The target is a 4'-phosphopantetheinyl transferase superfamily protein from Criibacterium bergeronii: MYDIYFEKINKTVTSIDFIFEILKNYYDFKGKKHDIIKTKNGKPYIKGYGLHFSISNKNDFIAVIVADNPVGIDIEVIKGKDRDNIAKKVLVQEEFLKYENLESKLEKEKKFLEFWTKKEAIIKKNGWKLSDIFNLDTKNYNCFTLFLKNYVLSVCL

The starting design is a 66-residue minibinder: MTIYEEDGIRITVEDTDDPELTRIYVDDLIDGSFDTRLYAVIPLDEDEIEETAQNLLESLRELRNR

The site is an exposed sheet edge and the hydrophobic face beside it. The binder's fourth strand pairs with that edge, its Arg37, Tyr39 and Val41 making backbone hydrogen bonds to target Ile4, Phe6 and Lys8. The binder's helix lies across target Phe144, Leu146 and Leu148, and the connecting loop meets target Phe61 and Lys149. All structures and binding outcomes here are computed, not measured.

## Round 1: Arg37

Binder arginine 37, which forms a salt bridge with target Asp3, goes to aspartate. The result is a poorer predicted binder. The backbone bond to target Ile4 survives, but a carboxylate now sits near Asp3, and repulsion is the likely cost.

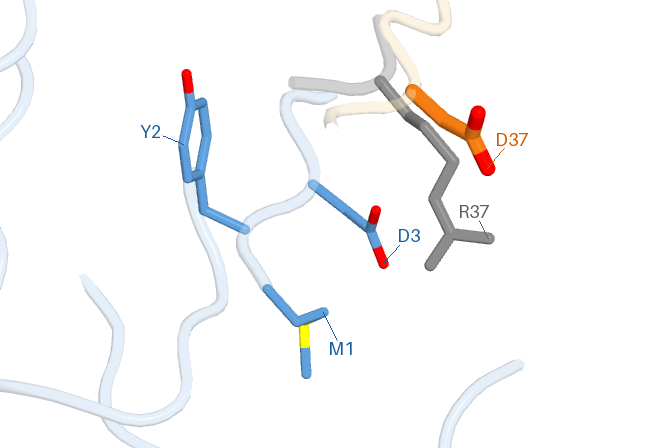
Arginine 37 (gray) to aspartate (orange), with target Met1, Tyr2 and Asp3 (blue). Dashes in these pictures mark polar contacts in a single prediction; the description keeps to bonds found in a majority of the models.

## Round 2: Glu48

Glutamate 48 to aspartate shortens the binder's salt-bridge partner for target Lys149. By the model, this design is less likely to bind. Asp48 only grazes the lysine, suggesting that the charge needs glutamate's reach.

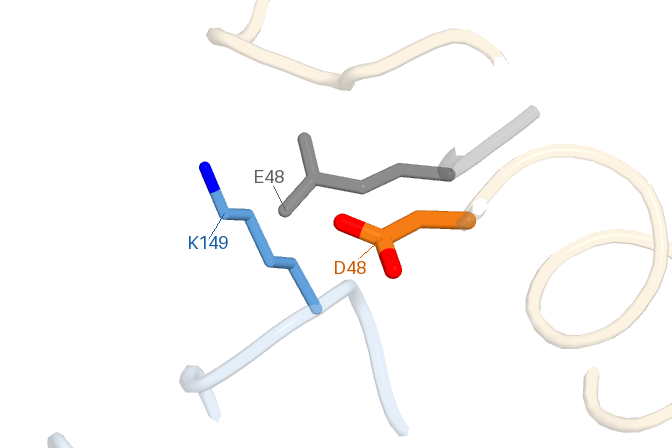
Glutamate 48 to aspartate, beside target Lys149.

## Round 3: Leu38

Binder leucine 38, resting against target Ile4 and Leu148, changes to phenylalanine. Predicted binding is poorer. The ring keeps those neighbors and adds target Phe6 and Leu146, so the contacts alone don't explain the loss; perhaps it crowds the space.

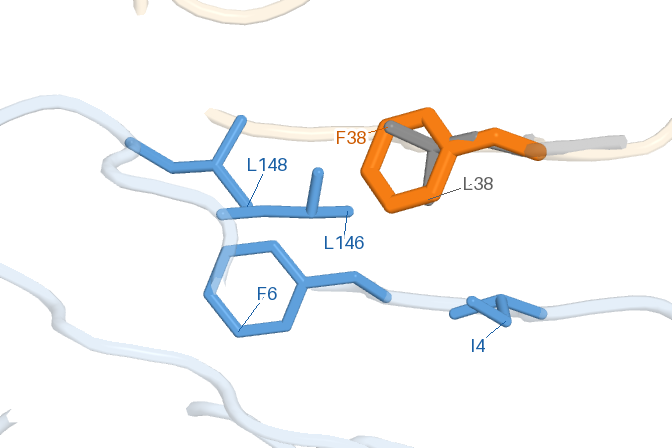
Leucine 38 to phenylalanine, among target Ile4, Phe6, Leu146 and Leu148.

## Round 4: Pro43 and Leu63

Proline 43 to arginine comes with leucine 63 to valine. The proline touches target Lys8 and Phe61 and bonds through its backbone to Lys149, while the leucine meets target Phe144. The prediction is essentially unchanged, and the starting design remains the incumbent. Arg43 keeps the Phe61 and Lys149 contacts and bridges to target Asp60, a gain possibly offset by the positive Lys8 nearby. Val63 still reaches Phe144.

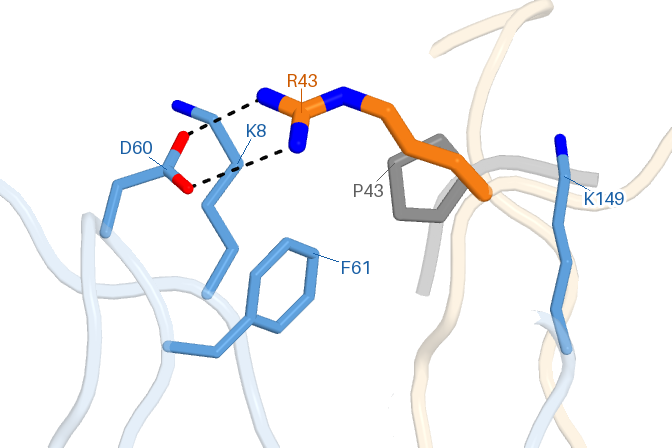
Proline 43 to arginine, with target Lys8, Asp60, Phe61 and Lys149.

## Round 5: Leu38 and Val41

The mutations are leucine 38 to lysine and valine 41 to leucine. Leu38 lies against target Ile4 and Leu148; Val41 pairs with the backbone of target Phe6 and Lys8 and touches Glu7. The model finds this variant far less likely to bind and cannot place it reliably. Burying a charge at 38 is a plausible cause, though neither mutation is tested alone.

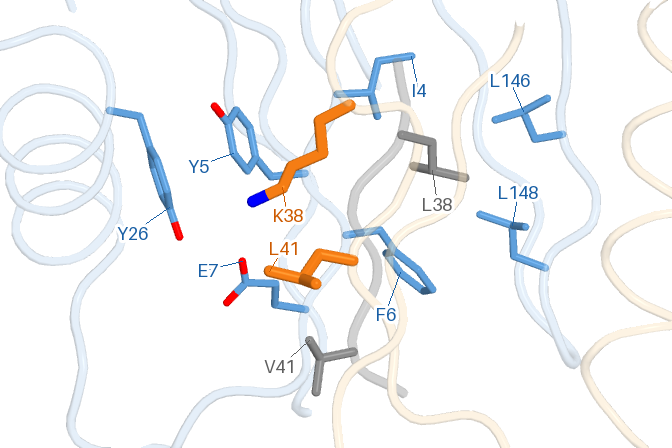
Leucine 38 to lysine and valine 41 to leucine, near target Ile4, Phe6, Glu7 and Leu148.

## Round 6: Arg37

Arginine 37 to histidine again replaces the binder's partner for target Asp3. Predicted binding stays about level, and the incumbent stands. His37 loses the salt bridge but remains paired with target Ile4, and it both touches target Tyr2 and bonds to its backbone. The bridge seems replaceable, which supports repulsion as aspartate's problem.

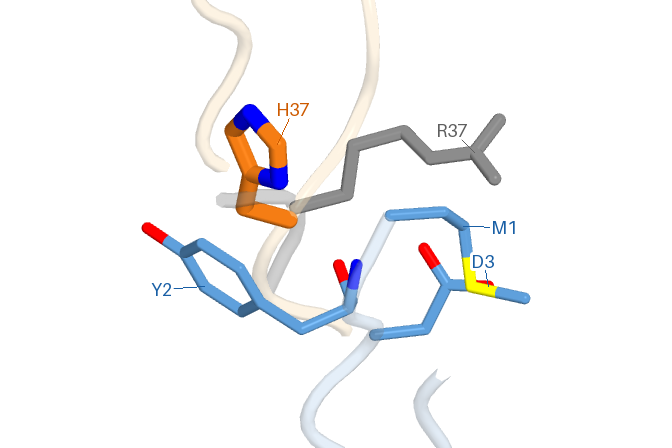
Arginine 37 to histidine, with target Met1, Tyr2 and Asp3.

## Round 7: Leu63

Near the end of the binder's helix, leucine 63, which touches target Phe144, goes to tyrosine. This is a better predicted binder and becomes the incumbent. Tyr63 spreads over target Asn142, Cys143 and Phe144 and hydrogen-bonds to Asn142, although binder Arg66 loses its bond to the Cys143 backbone. A ring with a polar tip probably suits this border between hydrophobic and polar surface.

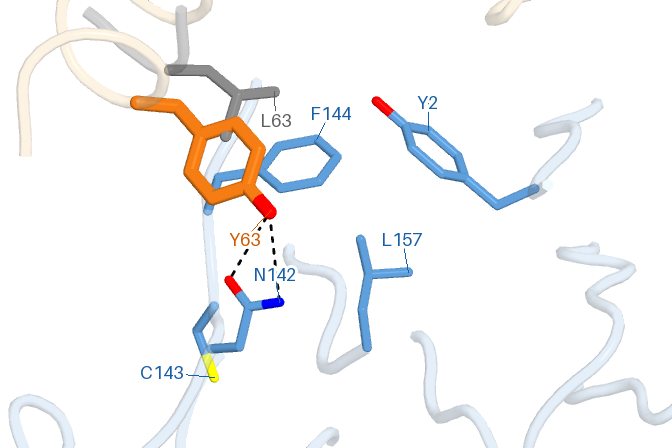
Leucine 63 to tyrosine, with target Asn142, Cys143 and Phe144.

## Round 8: Ala40 and Ile42

Alanine 40 to lysine is paired with isoleucine 42 to arginine. Both original residues contact target Phe6, and Ile42 also meets target Phe61 and Leu148. The variant is a much poorer predicted binder, with no dependable docking. This hydrophobic patch presumably accommodates long, charged side chains badly, though either mutation could be responsible.

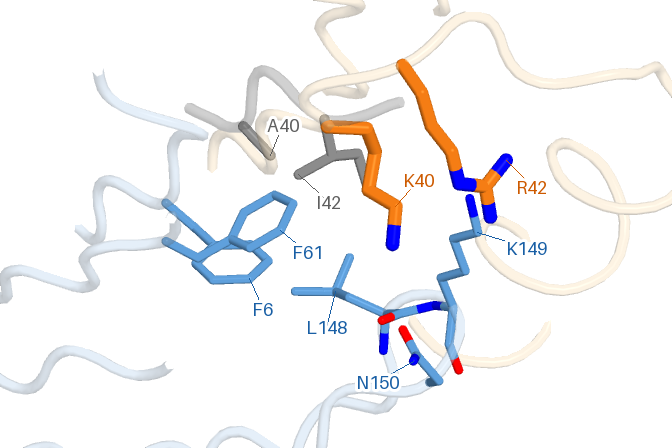
Alanine 40 to lysine and isoleucine 42 to arginine, overlaid on the earlier pose by target Phe6, Phe61 and Leu148.

## Round 9: Thr52 and Tyr63

On the helix, threonine 52, against target Leu148, goes to isoleucine, and tyrosine 63, covering target Asn142 through Phe144, returns to leucine. Binding becomes less likely, by the model. Ile52 simply keeps the Leu148 contact, whereas Leu63 retreats to Phe144. Given round 7, losing the tyrosine is the likelier cause.

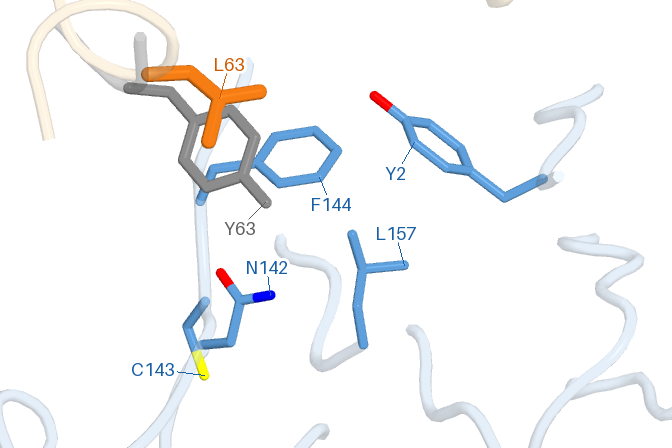
Tyrosine 63 to leucine, with target Asn142, Cys143 and Phe144.

## Round 10: Tyr39 and Leu44

This round takes tyrosine 39 to phenylalanine and leucine 44 to proline. Tyr39 pairs with target Ile4 and Phe6 and leans on Tyr5; Leu44 touches target Lys149. Predicted binding is far poorer, and no trustworthy complex emerges. Phenylalanine should preserve backbone pairing, so proline distorting the loop is my guess, but the missing hydroxyl cannot be excluded.

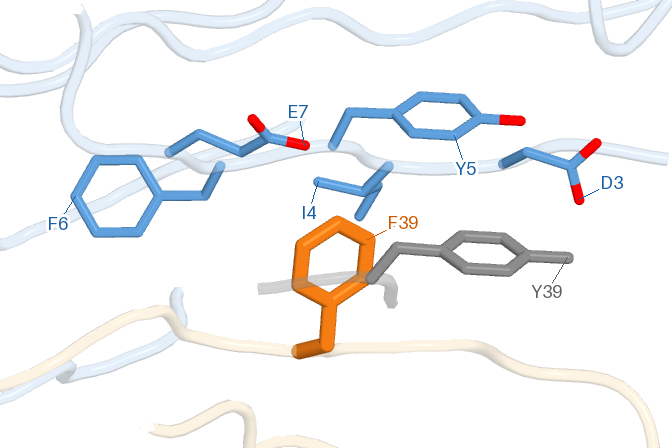
Tyrosine 39 to phenylalanine, overlaid on the earlier pose along target Asp3 through Glu7.

## Round 11: Phe34 and Thr36

Phenylalanine 34, without a lasting target contact, goes to proline, and threonine 36, which just brushes target Asp3, to isoleucine. The model rates this design more likely to bind, and both mutations carry forward. Pro34 and Ile36 meet target Tyr2, with Ile36 also reaching Phe144, and binder Asp35 and Arg37 now pair with the Tyr2 backbone. Longer strand pairing and added hydrophobic cover probably explain the gain, which belongs to the mutations jointly.

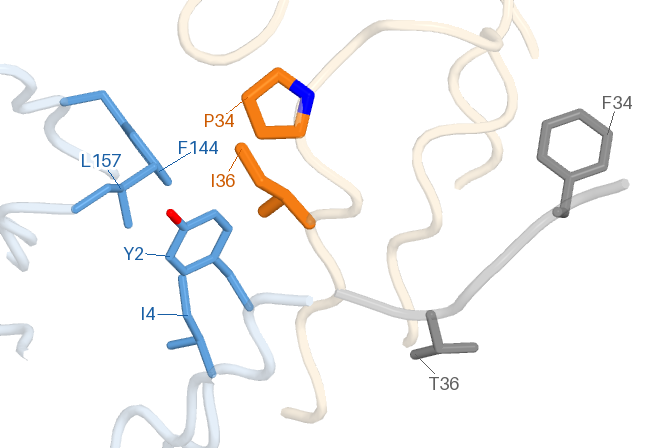
Phenylalanine 34 to proline and threonine 36 to isoleucine, near target Tyr2 and Phe144, with the old binder overlaid on the new pose.

## Round 12: Leu38 and Leu56

Leucine 38 to asparagine accompanies leucine 56 to methionine. The first covers target Ile4, the second target Leu146 and Leu148. A far poorer predicted binder results, its placement uncertain. Methionine is the conservative change, so suspicion falls on a polar group at 38, as in round 5, again without proof.

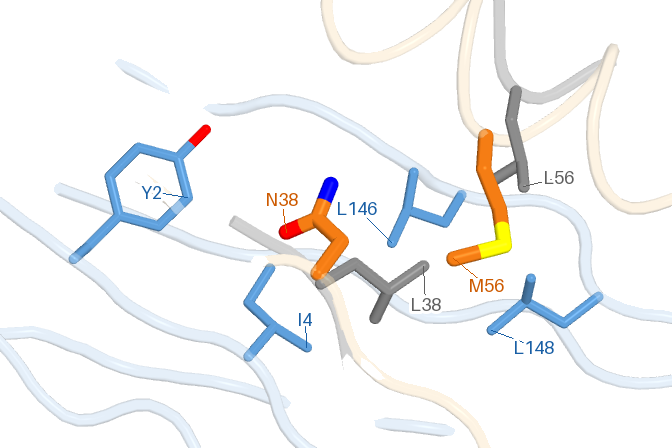
Leucine 38 to asparagine and leucine 56 to methionine, with target Ile4, Leu146 and Leu148.

## Round 13: Leu44 and Glu48

Leucine 44 goes to phenylalanine and glutamate 48 to serine. Both hold target Lys149, by packing and by charge respectively. The variant is less likely to bind in the model. Ser48 offers the lysine a hydrogen bond, Phe44 finds no stable partner, and binder Ile42 leaves target Phe6 and Phe61. Losing the salt bridge may matter, as in round 2, but the loop mutation could contribute.

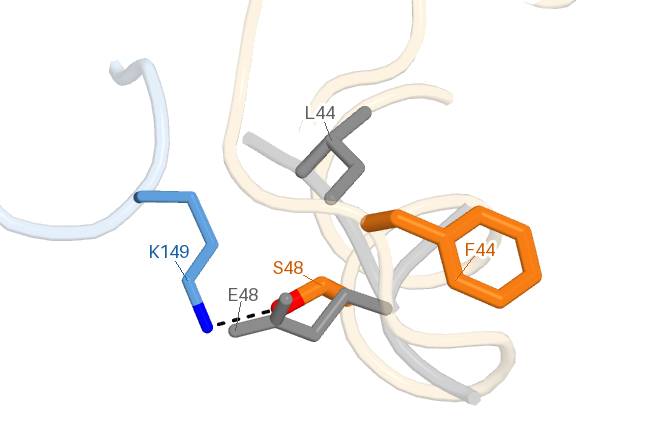
Leucine 44 to phenylalanine and glutamate 48 to serine, around target Lys149.

## Round 14: Pro43 and Leu44

Proline 43 to isoleucine and leucine 44 to tyrosine alter neighbors that both engage target Lys149, the proline also touching target Lys8 and Phe61. Modelled binding is much poorer. Ile43 merely skims Lys149, Tyr44 makes no consistent contact, and binder Ile42 loses Phe61. Together the mutations appear to unseat the loop.

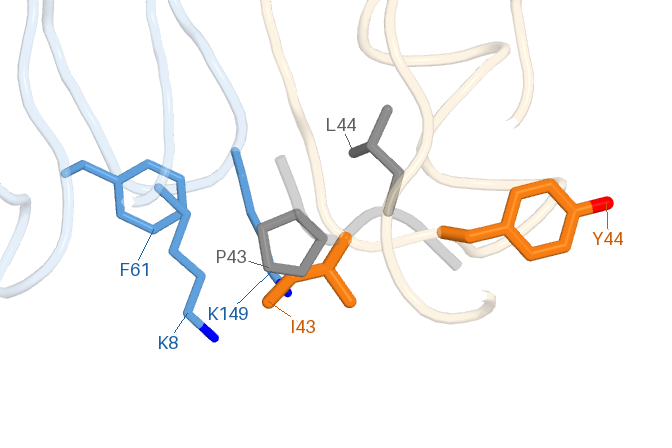
Proline 43 to isoleucine and leucine 44 to tyrosine, with target Lys8, Phe61 and Lys149.

## Round 15: Pro34 and Pro43

Proline 34, against target Tyr2, changes to leucine, and proline 43, by target Lys8, Phe61 and Lys149, to tryptophan. This makes a poorer predicted binder. Trp43 retains the proline's contacts, but Leu34 leaves Tyr2, and binder Leu21 and Val41 let go of Lys8. The cost could arise at either end of the strand.

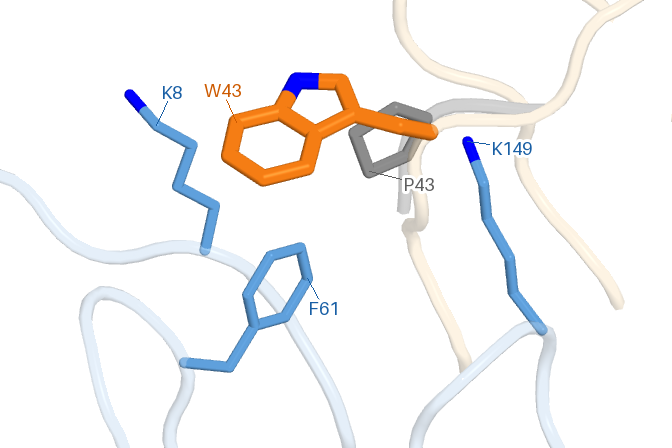
Proline 43 to tryptophan, with target Lys8, Phe61 and Lys149.

## Round 16: Asp35 and Ile42

Aspartate 35, paired with the backbone of target Tyr2, goes to arginine, and isoleucine 42, among target Phe6, Phe61 and Leu148, to leucine. More likely to bind by the model, this design takes over as incumbent. Both positions keep their partners. Elsewhere, binder Glu48 settles against target Lys149 and binder Leu60 against target Leu146, while contacts with target Glu7 and Lys8 thin out. A subtle reseating may help, but the contacts give no clear explanation.

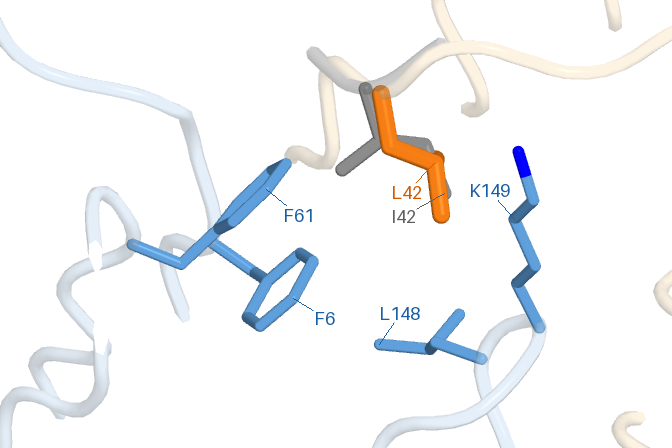
Isoleucine 42 to leucine, among target Phe6, Phe61 and Leu148.

## Round 17: Arg35 and Glu50

Arginine 35 to phenylalanine comes with glutamate 50 to arginine. Arg35 makes a backbone bond to target Tyr2; Glu50 has no regular target partner. The variant is about as likely to bind, by the model, and is not kept. Phe35 preserves the bond and lies against target Tyr2 and Leu157, but binder Pro34 and Ile36 lose Tyr2, perhaps an even trade. Arg50 stays off the interface.

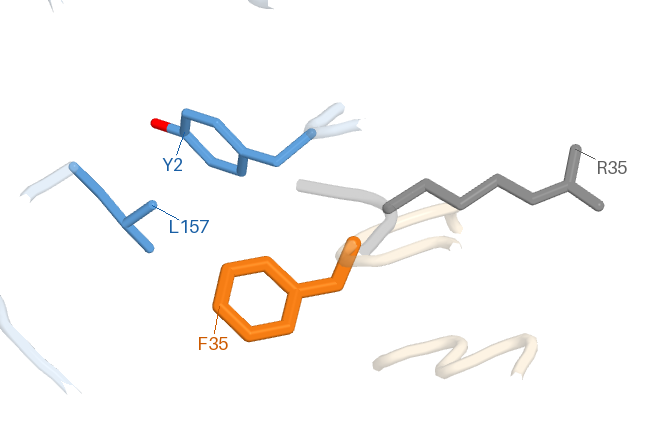
Arginine 35 to phenylalanine, with target Tyr2 and Leu157.

## Round 18: Leu57

Binder leucine 57, a helix residue with no persistent target contact, goes to tyrosine. Predicted binding hardly moves, so the incumbent stays. Tyr57 does not engage the target either, which probably accounts for the indifference.

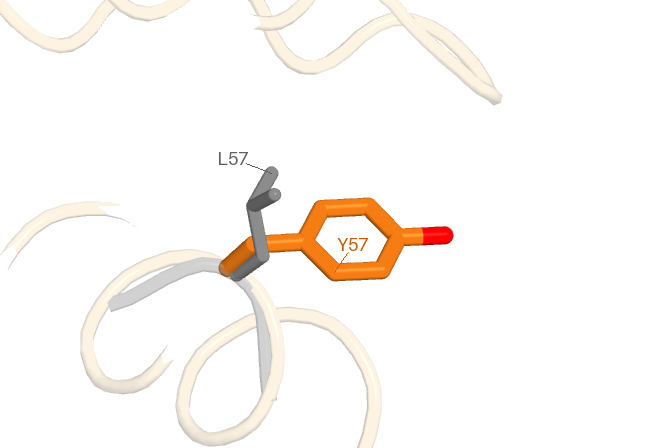
Leucine 57 to tyrosine, with no target residue close enough to draw.

## What the target wants

The best design is that of round 16, a far better predicted binder than the start. It carries phenylalanine 34 to proline, aspartate 35 to arginine, threonine 36 to isoleucine, isoleucine 42 to leucine and leucine 63 to tyrosine.

Its sequence is: MTIYEEDGIRITVEDTDDPELTRIYVDDLIDGSPRIRLYAVLPLDEDEIEETAQNLLESLREYRNR

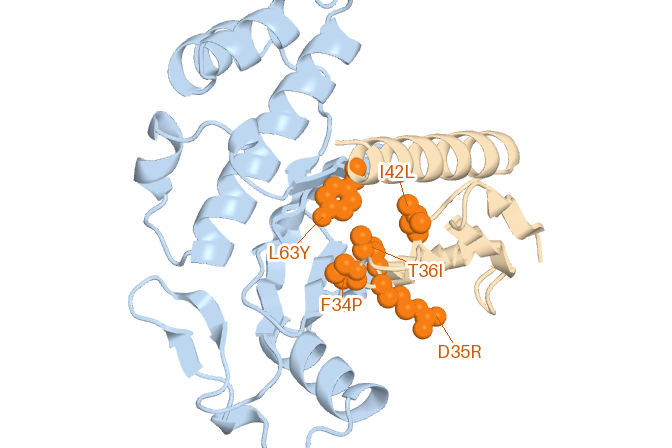
The final complex, with the target pale blue, the binder pale orange and side chains that differ from the start as orange spheres.

The predictions favor a binder whose residues 35 to 41 pair with the target backbone from Tyr2 to Phe6, and whose modest hydrophobic side chains, Ile36, Leu38, Ala40 and Leu42, cover the adjoining face. Binder Pro34 adds contact with target Tyr2. From the helix, Leu56 and Leu60 cover target Phe144, Leu146 and Leu148, and tyrosine at 63, the only gain traced to a single mutation, reaches target Asn142. Target Lys149 is best served by a full-length glutamate at 48, alongside the binder's Pro43 and Leu44 loop.

The predictions tolerate histidine at 37, tyrosine at 57 and varied side chains at 35. They disfavor a negative charge beside target Asp3, a shorter side chain at 48 and phenylalanine at 38. On the less certain evidence of paired mutations, they also argue against polar or charged residues at 38, 40 and 42, and against proline or aromatic rings at 44.